# Fitting a helical minibinder to a fructose-family PTS IIA protein

The chemical problem at this site is that greasy side chains lie among glutamates and stretches of loop with polar backbone. A binder has to cover the nonpolar surface without stripping water from polar groups and leaving them unpartnered. The target is a PTS system fructose subfamily IIA component from Chloroflexota, possibly a single domain of the protein.

Target sequence: MIGIVLVSHGALAEGLKNAAEMIIGPQERLIAIGMPPQADLATLRHEIEAALLQVGDQEGALVLVDILGGSPANIGLHLAKSGTEVICGTNLPMLLEMLTQRENSTLQELASLAVQTAREGVIRLSGQPADEDE

Starting binder, 64 residues: SAENFTPKEQIERAETRERIVLVKRMIASTKAAIAANGSTVDRRKLKKMLALLKRILKNLKAQL

Here is the predicted structure of the unmutated complex.
């Protein structure tokens, strides 16, 4: 089973885990890490490394971070190795797709699906005109 | 014959049934959004969301 580590500024990662589990029930090999306002970066890196070991990496792991250009993304990229994929711009549609597909997909397939699902999960529901060109 | 569940299993099954109700409502809302949406691109996105929700519903029902 491919493991998942959510990393965010503040409590966002924990909130995403809680929301996903409200919908699909408790999940194993899913760890949320929140960075406090004055995080020690060495401590955060150690926490991410420990989480990657805990979720198991025999089949690989996903590190899902909130936004590019922050400490979680930079640490994730420094830790990216064979068997680890790092995706930024995490949202609930992405997380739900990863949790439901990770037993039937390779790590590379999940990484591609994560990017696609995150983008496609953002939908303007109000006032959308017909698209006659498609 | 009927199966007896432990108190812990009874709680877990009740929680699963509540999630099934939630997901069925999300499915219904997604179907309504598909029907109301004129955009071919947005309908494709909504149909992918519907497929995800249906997989979730199937997995939840399998826990019972």
């Amino acid at each position: 089973m491919i493991g998942i580590v959510l990393v965010s500024h503040g409590a966002l990662a924990e909130g995403l885990k809680n929301a996903a589990e409200m919908i699909i029930g408790p999940q194993e090999r899913l760890i949320a890490i929140g960075m406090p306002p004055q995080a020690d970066l060495a401590t955060l890196r150690h926490e991410i490394e420990a989480a990657l070991l805990q979720v198991g990496d025999q089949e690989g792991a996903l590190v899902l971070v909130d936004i590019l250009g922050g400490s979680p993304a930079n640490i994730g990229l420094h830790l990216a190795k064979s068997g680890t994929e790092v995706i930024c711009g995490t949202n609930l549609p992405m997380l739900l797709e990863m949790l439901t597909q990770r037993e039937n997909s390779t790590l590379q397939e999940l990484a591609s699906l994560a990017v696609q699902t995150a983008r496609e999960g953002v939908i303007r529901l109000s006032g959308q005109p017909a698209d006659e060109d498609e | 014959s009927a199966e007896n569940f432990t108190p812990k299993e009874q709680i877990e099954r009740a929680e699963t049934r509540e999630r099934i109700v939630l997901v069925k409502r999300m499915i219904a809302s997604t179907k309504a959004a598909i029907a109301a949406n004129g955009s071919t691109v947005d309908r494709r996105k909504l149909k992918k969301m519907l497929a995800l929700l249906k997989r979730i519903l199937k997995n939840l029902k399998a826990q019972l």

Every binding verdict here comes from a computed assessment of a modelled structure, and nothing is measured.

In the starting model, binder helix 1 sets Arg19, Leu22 and Met26 against the target around Ile23. Helix 2 runs from target Ile123 past Glu120 to Leu96, Glu97 and Thr100, and the loop between the helices approaches the target's C-terminal tail. In each round a script makes replacements in the parent, meaning the best design so far.

## The connecting loop and its neighbours

Round 1 is G38R, which is expected to strengthen the complex with the target. Gly38, in the binder's loop, forms a backbone-to-backbone hydrogen bond with target Asp131. Arginine gives that up and rests against target Ala130. A long side chain offers contact surface that glycine lacks and also restricts the backbone, and either effect might help. Arg38 goes into the parent.

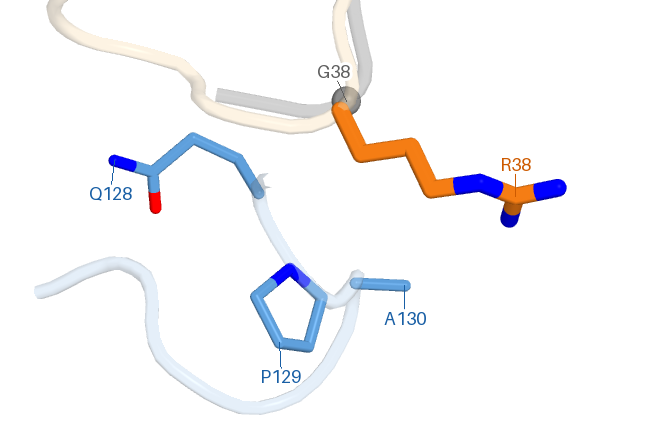
G38R near target Gln128, Pro129 and Ala130, with the old side chain in gray, the new one in orange and target residues in blue. In every panel, a dashed line is a polar contact in that particular model; some don't hold up in repeat predictions, and the text doesn't count them.

Round 2 combines L22P, R38Q and R44N, and this complex is predicted to hold less tightly than the parent's. Pro22 in helix 1 loses leucine's contact with target Ile23, Gln38 only grazes target Ala130, and Asn44 in helix 2 loses the salt bridge to target Glu120. Binder Arg19 also drops its hydrogen bond to the target's Glu21 backbone, although Met49 and Arg55 gain contacts. Proline in a helix is a natural suspect, but the replacements cannot be separated, and none is kept.

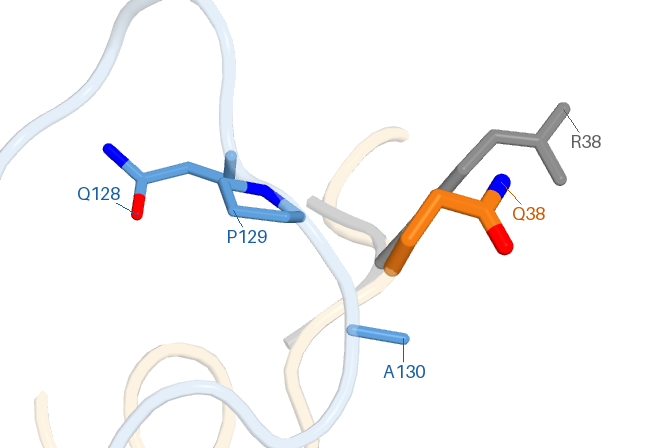
R38Q beside target Gln128, Pro129 and Ala130.

## The first turns of helix 2

Round 3 is K48R, and its computed effect on binding is neutral. Binder Lys48 lies against target Glu120 and forms a salt bridge with it. Arginine touches both Glu120 and Gln116 but makes no salt bridge, so wider contact may be offsetting lost charge pairing. The parent keeps lysine.

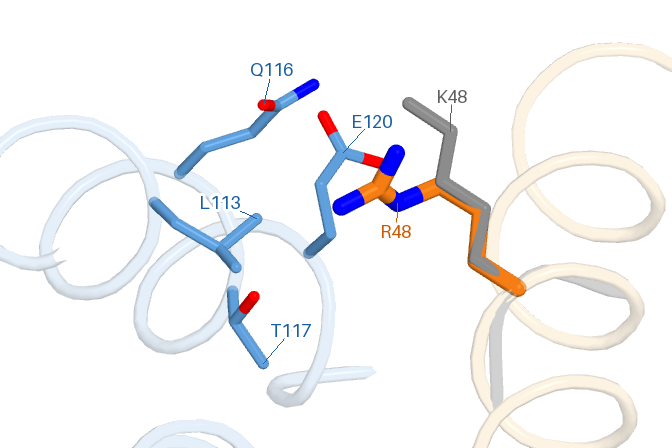
K48R with target Leu113, Gln116, Thr117 and Glu120.

Round 4 pairs D42R with K48Y, and here's the deal: the variant is predicted to bind better. Binder Asp42 simply leans on target Ile123, whereas Arg42 hydrogen-bonds to the backbone of target Arg124, Ser126 and Gly127 and touches Pro129, despite approaching the like charge of Arg124. Tyr48 trades the salt bridge for hydrogen bonds to target Glu97 and Thr117, and lies across Gln116, Thr117 and Glu120. Binder Lys45 also gains a hydrogen bond to the target's Val122 backbone.

Arginine suits exposed backbone carbonyls, and tyrosine can cover a surface while still offering it a polar partner. This round cannot divide the credit, and both are carried forward.

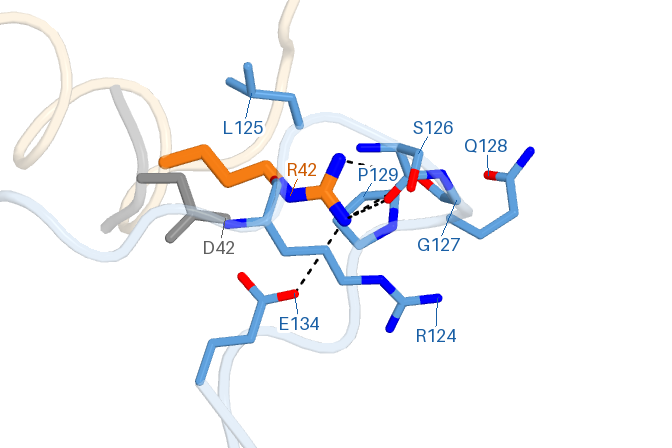
D42R alongside the target stretch from Arg124 to Pro129, plus Glu134.

In round 5, introducing V41I is predicted to leave binding intact. Binder Val41 only brushes target Glu134, while isoleucine reaches Asp133. An extra carbon against an acidic tail probably buys little, and valine stays.

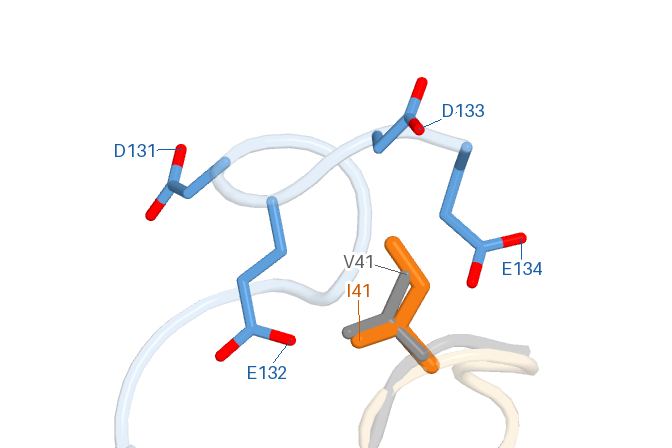
V41I next to target Asp131, Glu132, Asp133 and Glu134.

Round 6 brings R42Y and M49L, which together are expected to weaken the complex greatly. Tyr42 lies along target Ile123, Arg124, Gln128 and Pro129 but makes none of arginine's backbone hydrogen bonds. Leu49 loses methionine's contacts with target Pro93 and Gly121, perhaps because a branched side chain cannot reach where a slender, flexible one does. Either loss could matter, and the parent is unchanged.

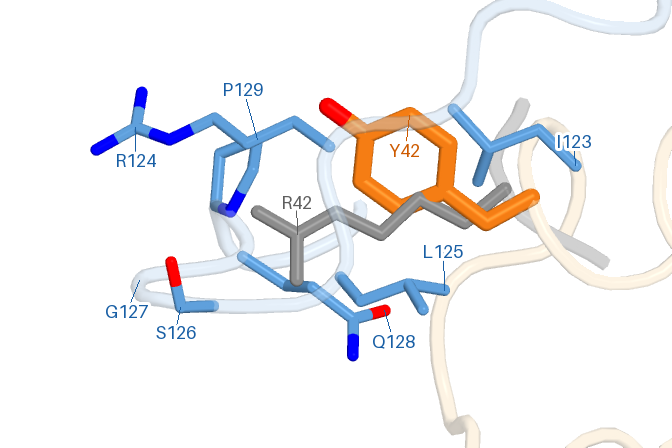
R42Y with the target stretch from Ile123 to Pro129.

## Facing target Leu96, Glu97 and Thr100

Round 7 is R55V, and the modelled complex holds about as tightly as the parent's. Further along helix 2, the salt bridge from Arg55 to target Glu97 gives way to valine contact with target Thr100. Binder Leu52 also picks up Thr100 as Ile56 lets go of it. The salt bridge appears replaceable, but the variant is not adopted.

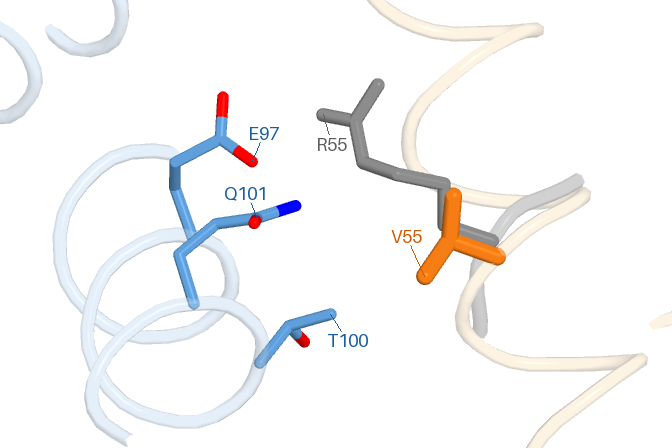
R55V near target Glu97, Thr100 and Gln101.

Round 8 is L52Y, and the predicted effect is strongly unfavorable. Binder Leu52 sits against target Leu96 and Glu97. Tyrosine keeps those neighbours, adds Pro93 and Thr117, and hydrogen-bonds to the Pro93 backbone. One turn along, however, binder Ile56 loses target Ile24 and Thr100. The larger ring may disturb how the helix seats, so a residue can gain contacts while the interface as a whole suffers. Leucine stays.

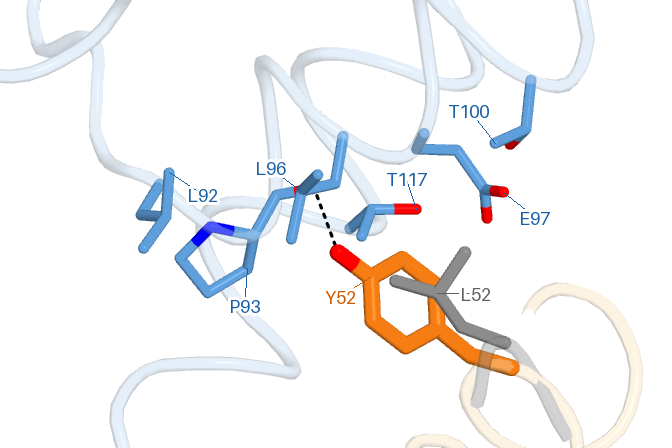
L52Y among target Leu92, Pro93, Leu96, Glu97, Thr100 and Thr117.

## Helix 1 and the start of helix 2

Round 9 is R25G, and the short answer is that predicted binding is about the same. Neither arginine nor glycine at this helix 1 position makes a lasting contact with the target. Glycine generally costs helix stability, but no binding penalty shows here. The parent retains Arg25.

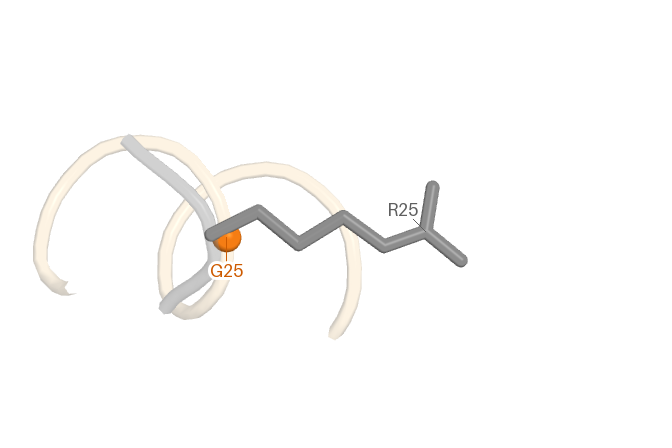
R25G on the binder, with no target residue close enough to be drawn.

In round 10, introducing R42E is expected to preserve binding. Glutamate keeps a hydrogen bond to the target's Arg124 backbone, loses those to Ser126 and Gly127, and settles against Ile123 and Arg124. Relief from charge repulsion near Arg124 may pay for the lost bonds. Arg42 stays, although a positive charge is apparently not required there.

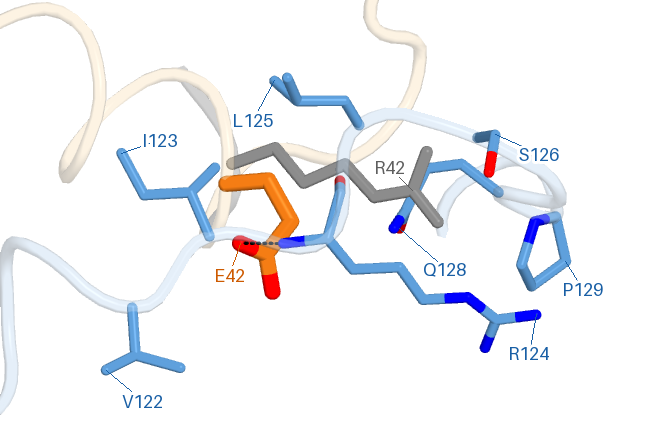
R42E with target Val122 through Ser126, Gln128 and Pro129.

Round 11 is V41E, which is expected to leave the strength of the complex about unchanged. Like valine, glutamate hardly meets target Glu134. It probably remains in water, which would explain why another acid near the acidic tail is tolerated. It is not kept.

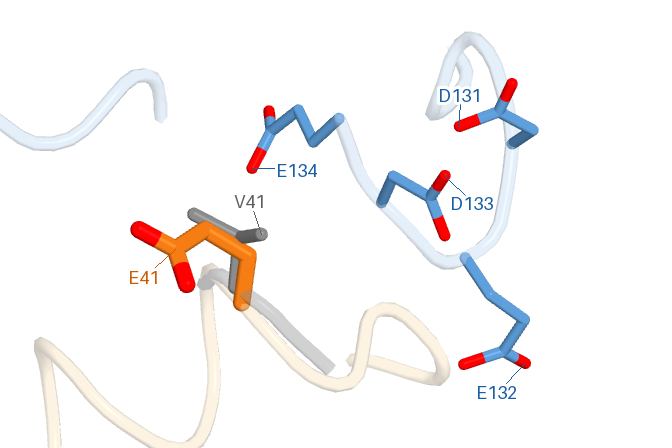
V41E beside the target's tail from Asp131 to Glu134.

Round 12 is K45M, and the complex is predicted to be less tight than the parent's. Methionine preserves lysine's contacts with target Glu120 and Ile123 but loses the hydrogen bond to the Val122 backbone. This is an informative comparison, because the side chains are similar in shape and only lysine has a donor at its tip. That charged tip likely earns its place, and Lys45 stays.

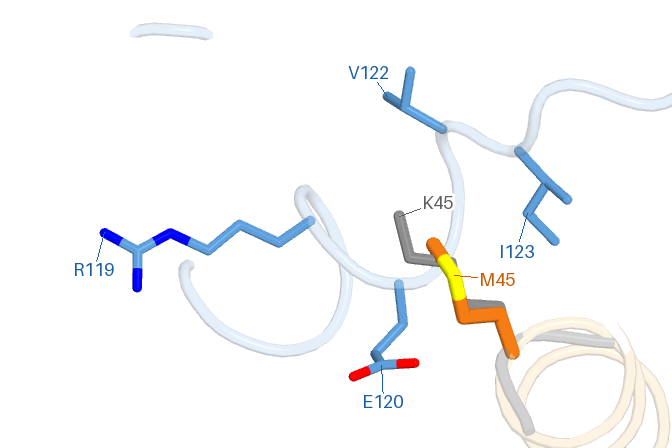
K45M with target Arg119, Glu120, Val122 and Ile123.

Round 13 combines R19D, L22F and V41M, with a strongly unfavorable computed effect. In the parent, Arg19 lies over target Ile23, Ile24 and Gly25, Leu22 touches Ile23, and Val41 skims Glu134. The variant cannot be placed reliably on the target, so there are no new contacts to explain the result. Since position 41 tolerates other replacements, suspicion falls on the helix 1 pair, without proof. The parent stands.

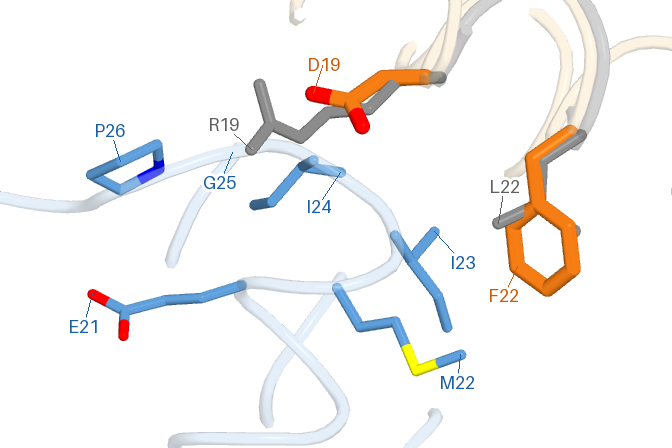
R19D and L22F with the target stretch from Glu21 to Pro26.

## Along the face of helix 2

Round 14 pairs Y48S with L52Y, and the upshot is far worse predicted binding. Ser48 loses all of tyrosine's contacts with target Glu97, Gln116, Thr117 and Glu120. Tyr52 hydrogen-bonds to the backbone of target Leu96 and Glu97, but binder Met49 leaves Pro93 and Gly121, and binder Ile56 leaves Leu96. L52Y already fares very poorly alone, so the cost of serine cannot be read off. Neither is kept.

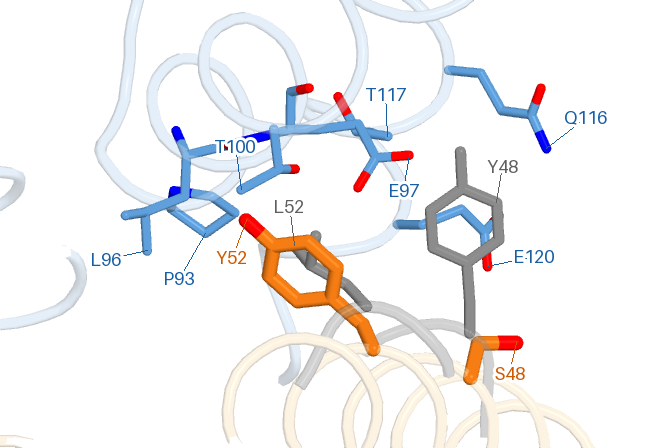
L52Y and Y48S with target Pro93, Leu96, Glu97, Thr100, Gln116, Thr117 and Glu120.

In round 15, introducing R44A, K45F and Y48H is predicted to lower binding sharply. Ala44 loses the salt bridge to target Glu120. Phe45 still touches Glu120 and Ile123 but, like methionine, cannot donate to the Val122 backbone. His48 stays engaged, hydrogen-bonding to target Glu97 and Glu120. Removing two positive charges beside Glu120 plausibly hurts, though only position 45 has separate evidence of a cost. The parent is retained.

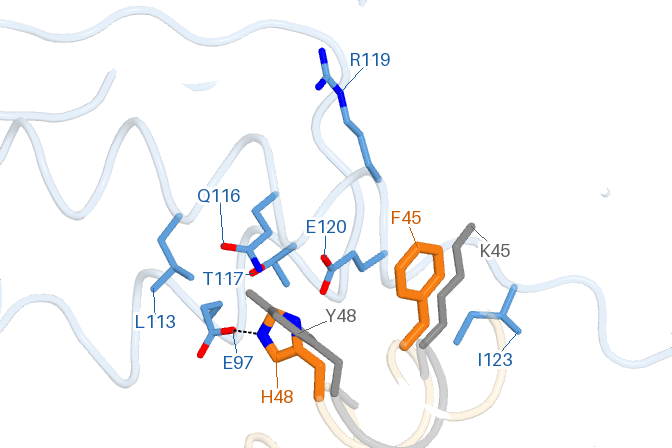
Y48H and K45F with target residues including Glu97, Gln116, Thr117, Glu120 and Ile123.

Round 16 brings S29A, N37S and R55V, which are expected to strengthen the complex. Position 29 in helix 1 and position 37 in the loop have no steady hold on the target before or after. Val55 again exchanges the Glu97 salt bridge for contact with Thr100. Elsewhere, binder Arg42 now touches target Leu125, hydrogen-bonds to its backbone, and no longer crowds the charge of Arg124.

R55V alone is neutral, so the gain seems to need at least one of its companions. Alanine might steady the helix or serine adjust the loop, but direct contacts do not settle it. All three join the parent.

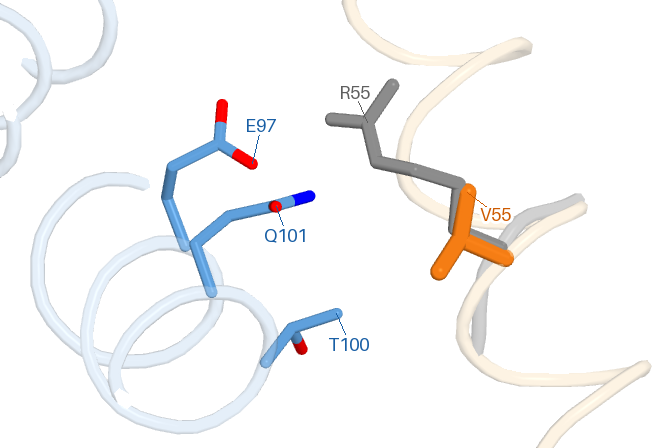
R55V facing target Glu97, Thr100 and Gln101.

## Facing the target's last helix and tail

Round 17 restores starting residues with R38G, R42D and Y48K, and the modelled complex binds less tightly than the parent's. Position 38 has little contact either way. Asp42 merely touches target Ile123, giving up arginine's backbone hydrogen bonds from Arg124 through Gly127 and the salt bridge it makes to Glu132 in this parent. Lys48 pairs with target Glu120 but abandons Gln116 and Thr117, while binder Arg44 loses its own bridge to Glu120. This agrees with the earlier gains at these positions, and the reversions are dropped.

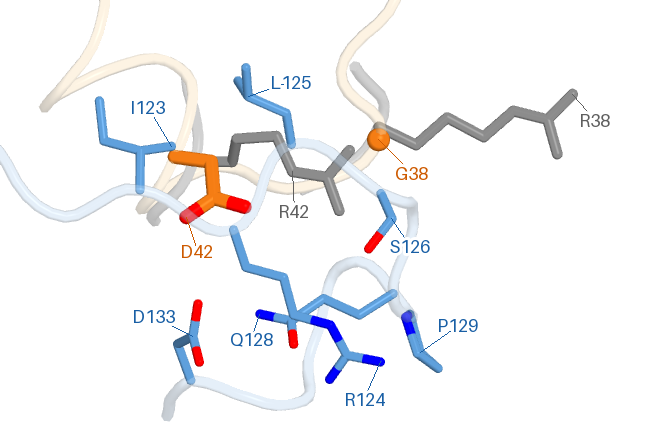
R42D and R38G with target Ile123 through Ser126, Gln128, Pro129 and Asp133.

Round 18 combines L22M, S39H and R42I, and the predicted effect is unfavorable. The binder's new methionine keeps target Ile23 and adds the target's own Met22. In the loop, His39 touches target Pro129 in place of serine's hydrogen bond to Glu132. Ile42 rests on target Gln128, with no side-chain group for hydrogen bonding. The lost polar contacts are a plausible cause, though no replacement is isolated. None is kept.

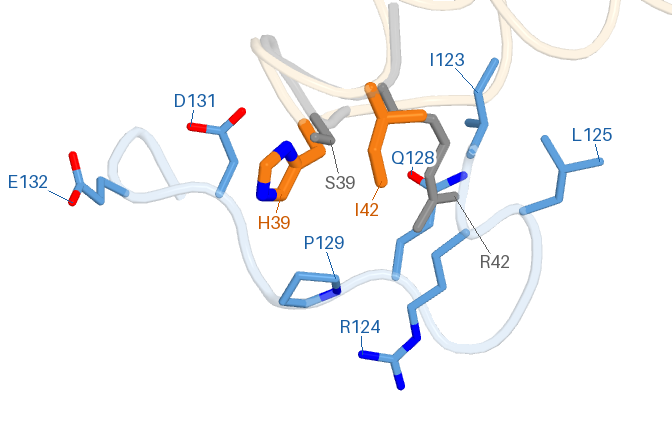
R42I and S39H with target residues including Arg124, Leu125, Gln128, Pro129 and Glu132.

Round 19 pairs R42E with Y48N, and here the variant is predicted to bind worse. Glu42 keeps a hydrogen bond to the target's Arg124 backbone but loses the rest of arginine's network. Asn48 hydrogen-bonds to target Glu120 without covering Gln116 and Thr117, and binder Met49 loses Gly121. The earlier neutral R42E points toward the missing tyrosine, but that result comes from a different parent, so both may contribute. The parent stays.

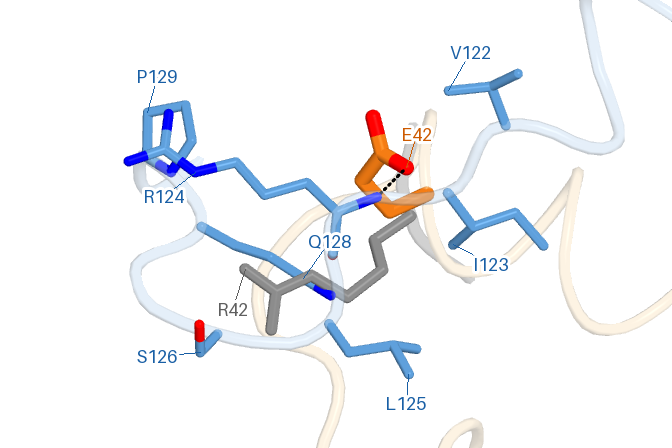
R42E beside target Val122 through Ser126, Gln128 and Pro129.

## The whole interface

The best design is the one from round 16, carrying S29A, N37S, G38R, D42R, K48Y and R55V. It is predicted to bind far better than the start, and its interface is modelled with confidence.

Final sequence: SAENFTPKEQIERAETRERIVLVKRMIAATKAAIAASRSTVRRRKLKYMLALLKVILKNLKAQL

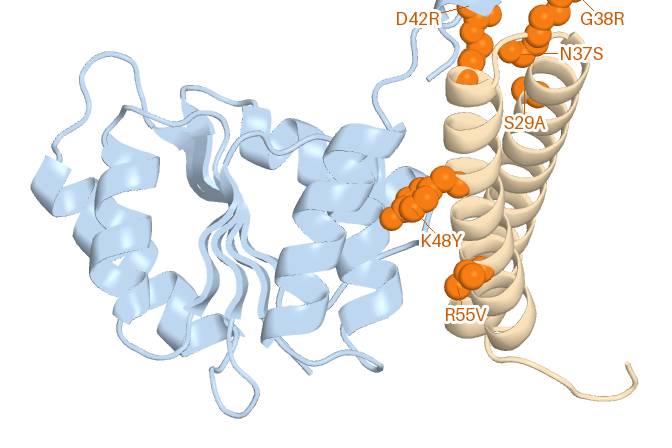
The final complex, with the target in pale blue, the binder in pale orange and side chains that differ from the start as orange spheres.

The predictions favor a helix 2 that lays aliphatic side chains along the target's nonpolar surface: Leu46 on target Ile123, Met49 on Pro93 and Gly121, Leu52 around Leu96, and Ile56 and Leu60 on Ile24. Positions 46, 56 and 60 are never varied, so their roles rest on contacts alone. Helix 1 adds Arg19 and Leu22 around target Ile23.

Beside that strip, the models favor long side chains with polar tips. Binder Lys45, donating to the target's Val122 backbone, has the cleanest support. Tyr48 covers target Gln116, Thr117 and Glu120, and Arg44 pairs with Glu120. Position 42 appears to want a residue that can hydrogen-bond to the backbone around target Arg124, as arginine and glutamate both do. Arginine is favored over glycine at 38 in the starting design, although its direct contact does not persist. Positions 25, 41 and 55 tolerate the single replacements tried.

The clearest things to avoid are tyrosine at 52 and a nonpolar tip at 45. Evidence from combined replacements also argues, less firmly, against shrinking Tyr48, branching Met49, removing the charge at 44, placing tyrosine or isoleucine at 42, and disturbing Arg19 and Leu22.